Shaping a minibinder against a zinc finger protein

The site on this zinc finger protein poses a mixed chemical problem. Strands that expose aromatic and aliphatic side chains lie beside a long, arginine-rich loop, and a binder covering both must repay the cost of stripping water from any charged or polar group it buries.

The target sequence is: MIEAVMAKYFPGWDPPEDDGRTWIPAECPVHGDENPSAGVSYELNSFVCHACGYSGDVYKIIQQEEGVDFAEATQVAETIAGDSGVEIPRSLRRKRRRRISRPARFSPA

The starting binder, with 68 residues and four helices, is: SRVYRIFKKYFKDKEVFQQFYFFFMYIINNEEDNEDIDEVFNKALERLRRKYPKPFELFKKIYYLLVQ

Predicted complex (target, then binder):
Amino acid sequence: MIEAVMAKYFPGWDPPEDDGRTWIPAECPVHGDENPSAGVSYELNSFVCHACGYSGDVYKIIQQEEGVDFAEATQVAETIAGDSGVEIPRSLRRKRRRRISRPARFSPA
Amino acid sequence: SRVYRIFKKYFKDKEVFQQFYFFFMYIINNEEDNEDIDEVFNKALERLRRKYPKPFELFKKIYYLLVQ
Repeated sequence: MIEAVMAKYFPGWDPPEDDGRTWIPAECPVHGDENPSAGVSYELNSFVCHACGYSGDVYKIIQQEEGVDFAEATQVAETIAGDSGVEIPRSLRRKRRRRISRPARFSPA
Repeated sequence: SRVYRIFKKYFKDKEVFQQFYFFFMYIINNEEDNEDIDEVFNKALERLRRKYPKPFELFKKIYYLLVQ
């Protein structure tokens, strides 16, 4: 899903091959450097750039690029998925606007 | 940034640095949770723990100090 979203908003961006790593080095299409300053996660459906700070999962990227709220971003994501012939993963479909604050994820779980 | 320099200082291997730095940035930028996202997140984190156990312990210390 992240690849389809990035291709929509950054059509010149060359997605790196998914080699199974959680984070795969990538060039940032936002500030346009030739050295990889970003990472893409196909597993987490997210993009992060350490040089310019542009980051987000699929829904946050849609919100940033379209100027829409989360509810509308879920509808845009359905359109992008349909146009690209991909499915939205269940983990993304279950995201909600309400949040449980869980910054420490290293407890014995 | 300061976070970038801290991670670069303590994680010497380029691959290790990239995995834990981007994971940290993901965590602080994405505080939305649900059961399925927690499961995917936890599986990814557990994979890193198994692959890089000593760097993972260091990452936990850095995370705790920075996010508290």

No binder here has been made or assayed, and all structures and outcomes are computed. Each mutant is built from and compared with the current lead, initially the starting binder, and edits always refer to binder residues.

Scoring of Y4->E + Q19->Y + L45->E places its predicted binding far below that of the current lead. In the lead, Y4 rests on target H50, Q19 hydrogen-bonds to the backbone of target W23, and L45 meets target F106. The mutant cannot be placed reliably on the target, so the responsible edit is unknown.

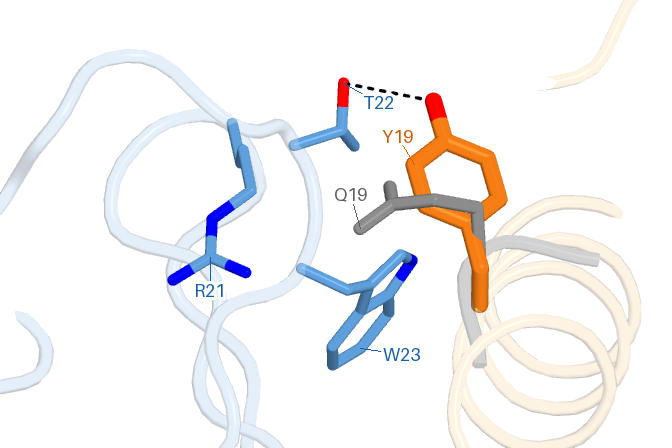
Q19->Y is shown near target R21, T22 and W23, with the old side chain gray, the new one orange and target residues blue. These views use one predicted model apiece and draw its polar contacts as dashes; some don't hold up in repeat predictions, and the text doesn't count them.

The model suggests that D33->Y + D36->E + F41->R raises affinity, and this mutant becomes the lead. In the binder's loop, E36 keeps the salt bridges to target R90 and R94, while Y33 only brushes target R96 to R98. On helix 3, R41 gives up the phenylalanine's packing against target R105. These contacts do not explain the gain.

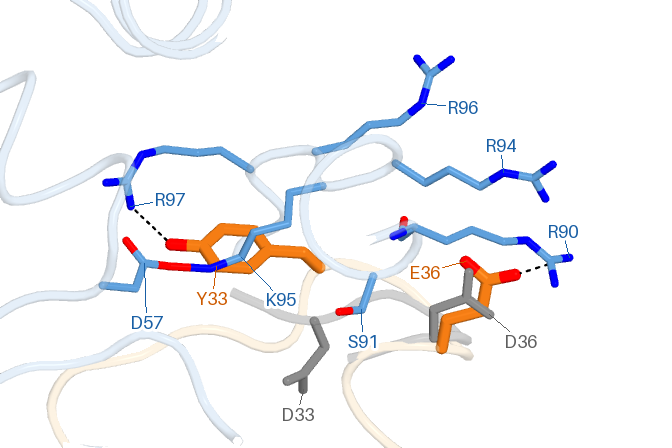
D33->Y + D36->E is shown with target R90, S91 and R94 to R97.

Set against the current lead, E35->D is predicted to be about equivalent and is not kept. The edit shortens a loop side chain while preserving its charge, and neither acid engages the target steadily. Elsewhere, binder Y33 gains packing against target R99, but binder R41 also approaches that like charge.

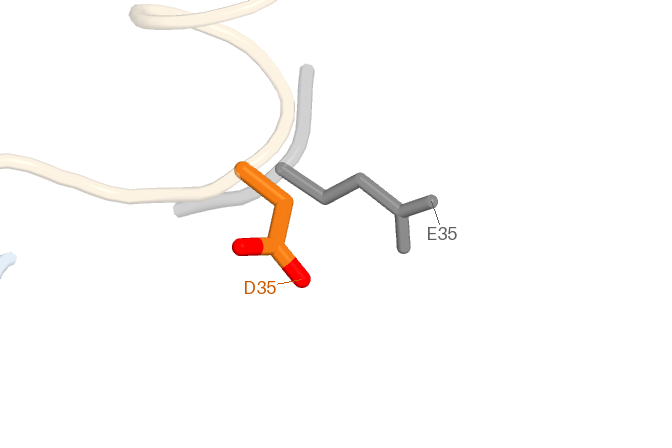
E35->D is shown with no target residue close enough to draw.

With Y33->D + E36->Y + N42->D + A44->I, the binder's predicted hold loosens. Y36 still lies against target R90 and S91 but cannot form salt bridges. I44 adds packing against target T22, E43 and L44, while binder F23 loses target T22 and W23. The losses may outweigh the added nonpolar contact, although no edit is isolated.

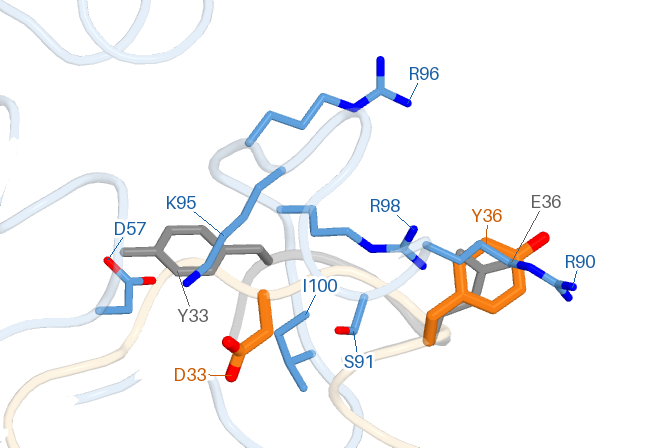
Y33->D + E36->Y is shown with target R90, S91, K95, R96 and R98.

The Y4->M variant shows better predicted binding and becomes the lead. On helix 1, methionine lies against target H50 as tyrosine does. Farther away, binder E31 gains a salt bridge to target R97, and binder N34 a hydrogen bond to the backbone of target R90. The flexible side chain may help indirectly, by letting the interface settle differently.

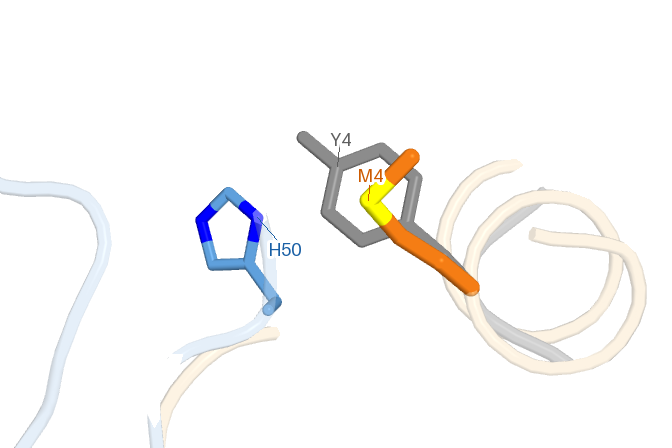
Y4->M is shown beside target H50.

Scoring places M25->I + N34->Y + V40->A about level with the current lead in predicted binding, so the lead stands. I25 keeps the contact with target V48, Y34 trades hydrogen bonds to the target backbone for packing against target R96, and the small A40 only grazes target E43. The binder shifts, gaining and losing contacts in ways that may cancel.

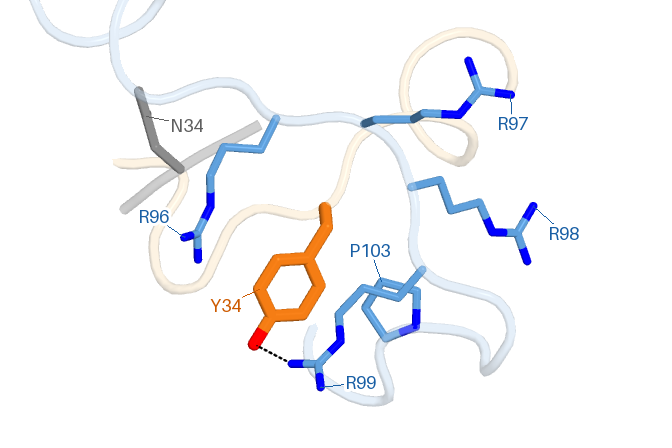
N34->Y is shown near target R96 to R99, with the old binder laid onto the new pose.

The model suggests that Q19->N + E32->D + Y63->L lowers affinity. The shorter N19 loses the hydrogen bond to the backbone of target W23. On helix 4, L63 loses both the packing against target F106 and the bond to the backbone of target A104. Position 32 remains marginal, so insufficient reach at 19 or 63 is a plausible cause.

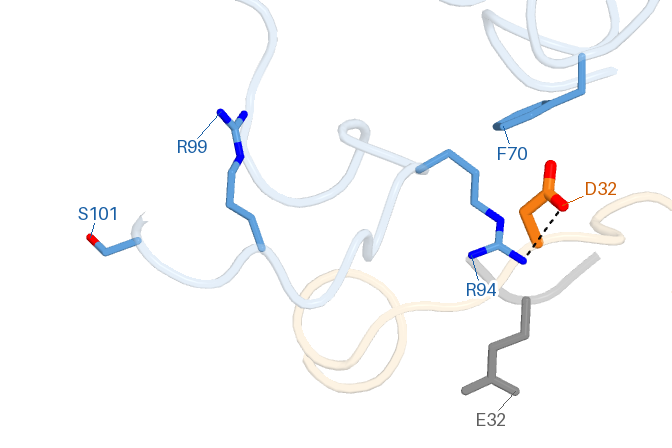
E32->D is shown with target F70, R94, R99 and S101.

Relative to the current lead, F23->D + E31->K + E35->L is predicted to be far worse, and no dependable complex emerges. In the lead, F23 sits against target T22, W23 and L44, and E31 pairs with target R97. A carboxylate in a largely nonpolar patch or a lysine facing arginine could each be costly.

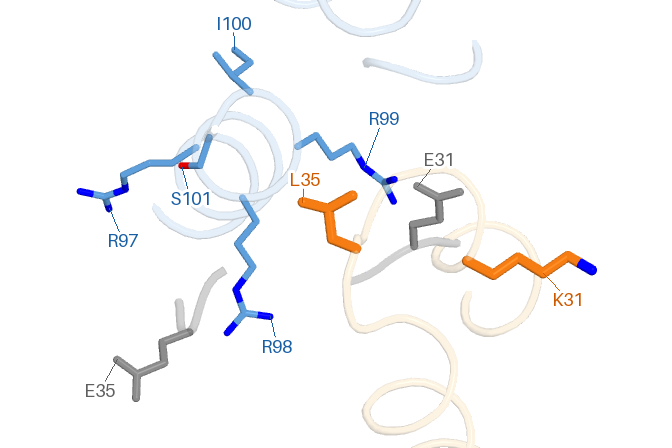
E31->K + E35->L is shown with target R97 to S101.

With M4->Y + F20->L + M25->V + N29->D, the predicted hold tightens, and all these edits are carried forward. D29 keeps the hydrogen bond to target S55 and now lies against target K60, a suitable neighbor for an acid. V25 retains target V48, the restored Y4 retains target H50, and L20 makes no lasting contact. The binder's loop changes partners, with N34 now pairing backbone to backbone with target R96. Since methionine alone is an improvement at position 4, the gain probably comes from the other edits or their combination.

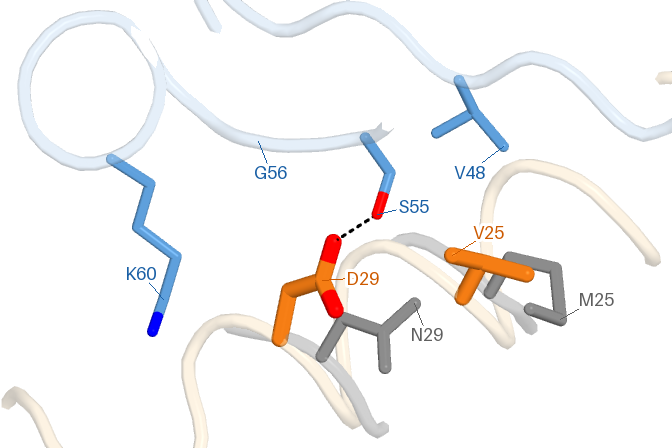
N29->D + M25->V is shown with target V48, S55, G56 and K60.

Scoring of V25->A + E31->G + E32->K puts its predicted binding far below the lead's. A25 scarcely reaches target V48, the binder shifts, and its loop loses the backbone bonds to target R96 and R98. Reduced packing and a more positive loop beside the target's arginines may both contribute.

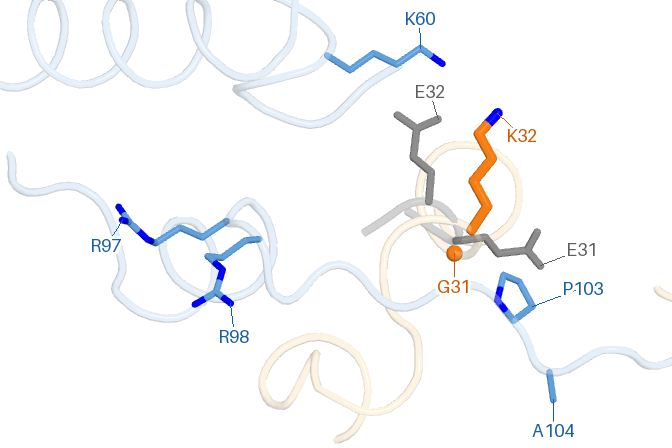
E32->K + E31->G is shown with target K60, R97, R98, P103 and A104.

The model suggests that Y21->Q + E31->V + E36->K leaves affinity much lower. The edits remove a ring that rests on target H50 and reverse the charge that pairs with target R94. Lost packing and repulsion are reasonable suspects, but there is no trustworthy bound structure in which to check them.

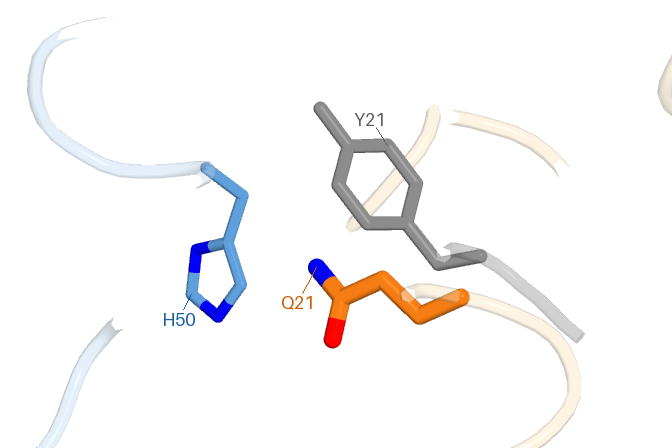
Y21->Q is shown beside target H50.

Compared with the current lead, Y21->M + V40->M + Y63->F is predicted to bind far worse. M21 still meets target H50 and F63 still meets target F106, but M40 moves from target E43 to S91. The binder is displaced, its F22 leaves target V48, and its loop loses bonds to target K95 and R96. Even conservative edits can apparently disturb the wider fit when combined.

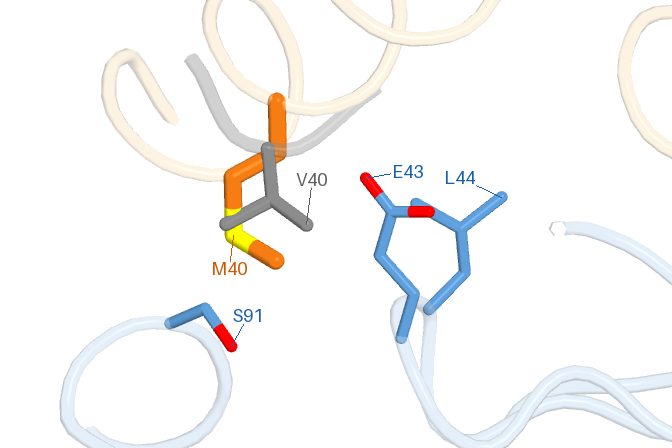
V40->M is shown with target E43, L44 and S91.

With Y33->L + V40->F + Y64->H, the predicted hold loosens sharply. The lead's Y33 hydrogen-bonds to target Q63 and lies against target F70 and R96, whereas leucine only skims the latter pair. The bulky F40 meets target R90 and S91 instead of E43, and the backbone pairing with target R96 disappears. Either the lost ring or the added bulk could be responsible.

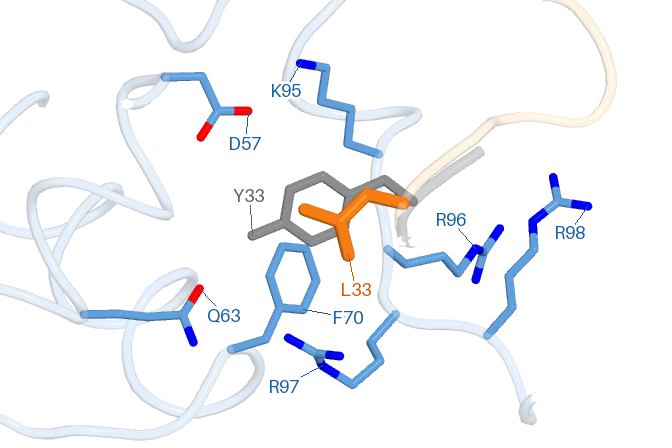
Y33->L is shown with target Q63, F70 and K95 to R98.

The D29->N + Y33->D + N34->D + V67->T variant shows poorer predicted binding. D33 gains a salt bridge to target R98 but forfeits the tyrosine's contacts, D34 loses the backbone bond to target R96, and N29 keeps target S55 while leaving K60. Adding acid near the basic loop seems insufficient to replace a close fit.

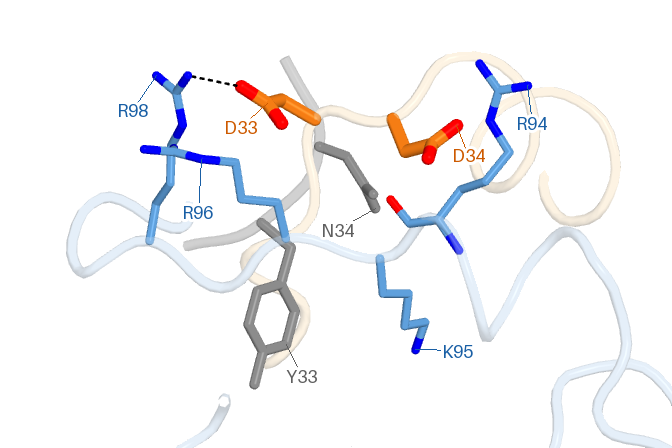
Y33->D + N34->D is shown with target R94, K95, R96 and R98, with the old binder laid onto the new pose.

Scoring leaves F22->H + D29->E + N34->E + E36->A roughly level with the lead in predicted binding, and it is not adopted. H22 keeps most of the phenylalanine's packing, losing target H50 but bonding to the backbone of target G39. E29 forms a salt bridge with target K60 and E34 lies along target R96 and R98, while A36 gives up the bridge to target R94. These exchanges may balance.

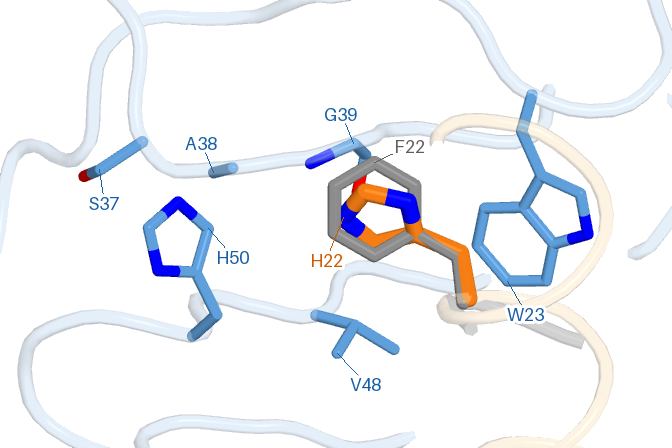
F22->H is shown with target W23, A38, G39, V48 and H50.

The model suggests that E32->G + N34->Y + L45->E increases affinity, making this mutant the lead. G32 and Y34 preserve the backbone bonds to target R98 and R96, and the new ring lies against target R98. E45 keeps contact with target F106 and adds a hydrogen bond to the backbone of target S107. Glutamate may suit this spot by offering a nonpolar stem and a polar tip, although the credit cannot be divided among the edits.

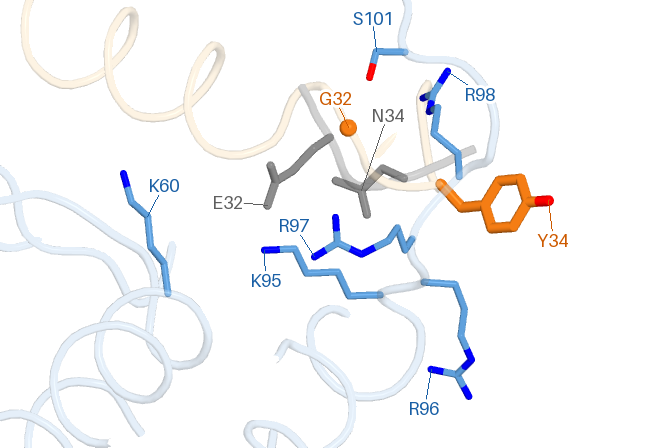
N34->Y + E32->G is shown with target K60, K95 to R98 and S101.

Against the current lead, Y26->K + K51->L + Q68->R is predicted to be far worse. K26 still reaches target W23, L44 and S46, even bonding to S46, but binder N30 and G32 lose their bonds to target K95 and R98. Positions 51 and 68 have little contact to lose, which suggests that a charged chain poorly replaces the ring at 26.

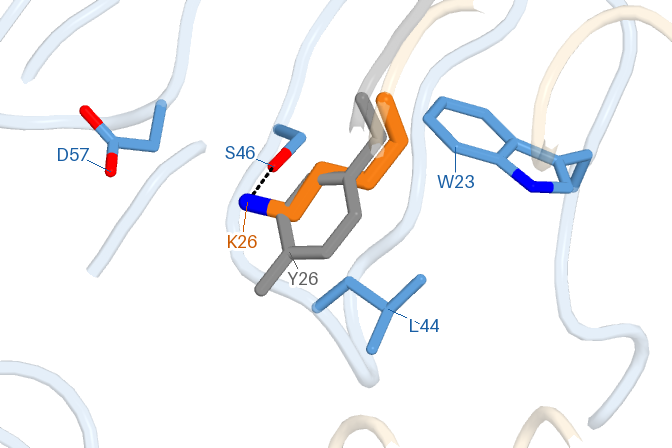
Y26->K is shown with target W23, L44, S46 and D57.

With F22->H + E45->S + Y64->I, the predicted hold weakens greatly. H22 again bonds to the backbone of target G39, but S45 and I64 lose the packing against target F106 and the bonds to the backbone there. As the binder shifts, its I27 and F59 also leave target F106. Because H22 appears in an earlier neutral mutant, the other edits are the likelier cause.

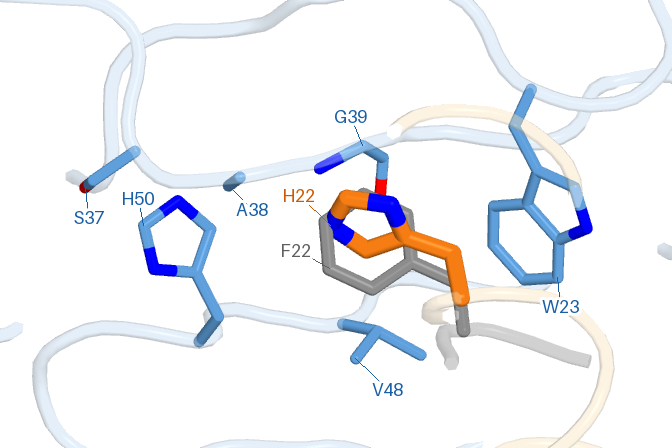
F22->H is shown among target W23, S37, A38, G39, V48 and H50.

The Y4->P + E31->L + R41->F + A44->L variant shows much poorer predicted binding. P4 still touches target H50, L31 gains target P103, and F41 loses target A104. Binder L44 meets target L44, from which binder F23 withdraws. Proline may strain helix 1 and leucine may crowd position 44, but the contacts do not settle the cause.

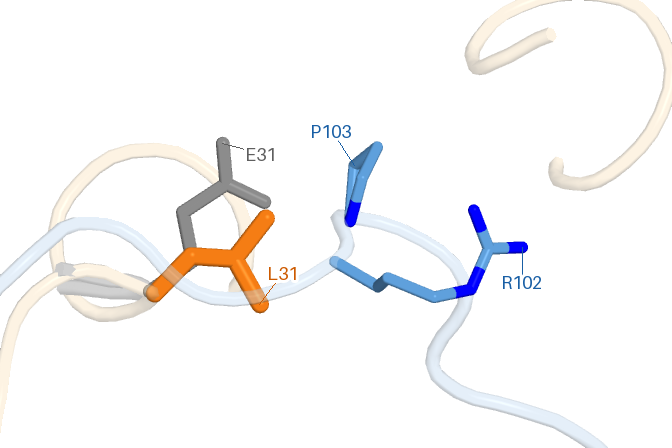
E31->L is shown with target R102 and P103.

The best design overall is the lead produced by E32->G + N34->Y + L45->E, which is predicted to bind far better than the start and has a confidently modelled interface. It also carries F20->L + M25->V + N29->D + D33->Y + D36->E + F41->R, with position 4 back at tyrosine.

Its sequence is: SRVYRIFKKYFKDKEVFQQLYFFFVYIIDNEGYYEEIDEVRNKAEERLRRKYPKPFELFKKIYYLLVQ

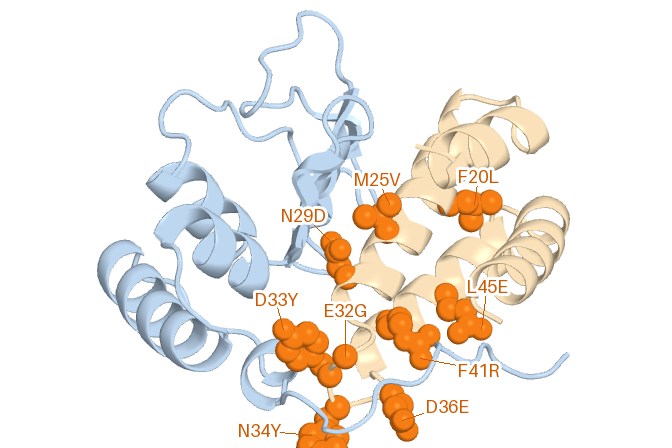
The whole final complex is shown with the target pale blue, the binder pale orange and side chains that differ from the start as orange spheres.

On the target's strands and adjoining loops, the predictions favor a largely aromatic face on binder helix 2. Its Y21, F22, F23 and Y26, with a medium-sized nonpolar residue at 25, cover target W23, L44, V48 and H50, and tyrosine or methionine at binder position 4 also meets H50. Polar groups flank this face, with glutamine at 19 reaching the backbone of target W23 and an acid at 29 meeting target S55 and K60.

Along the basic loop, the predictions favor backbone pairing from binder positions 32 and 34 to target R98 and R96, with tyrosines at 33 and 34 lying against the long side chains. Around target F106, they favor enclosure by binder I27, E45, F59, K60, Y63 and Y64, with the glutamate and tyrosines also bonding to the target backbone.

The predictions disfavor charge at binder positions 23 and 26, acid-to-lysine changes in the binder's loop, bulky residues at 40 and 44, and shortened side chains that abandon target W23 or F106. Most of these preferences are inferred from edits made in groups, so they are firmer for regions than for single residues.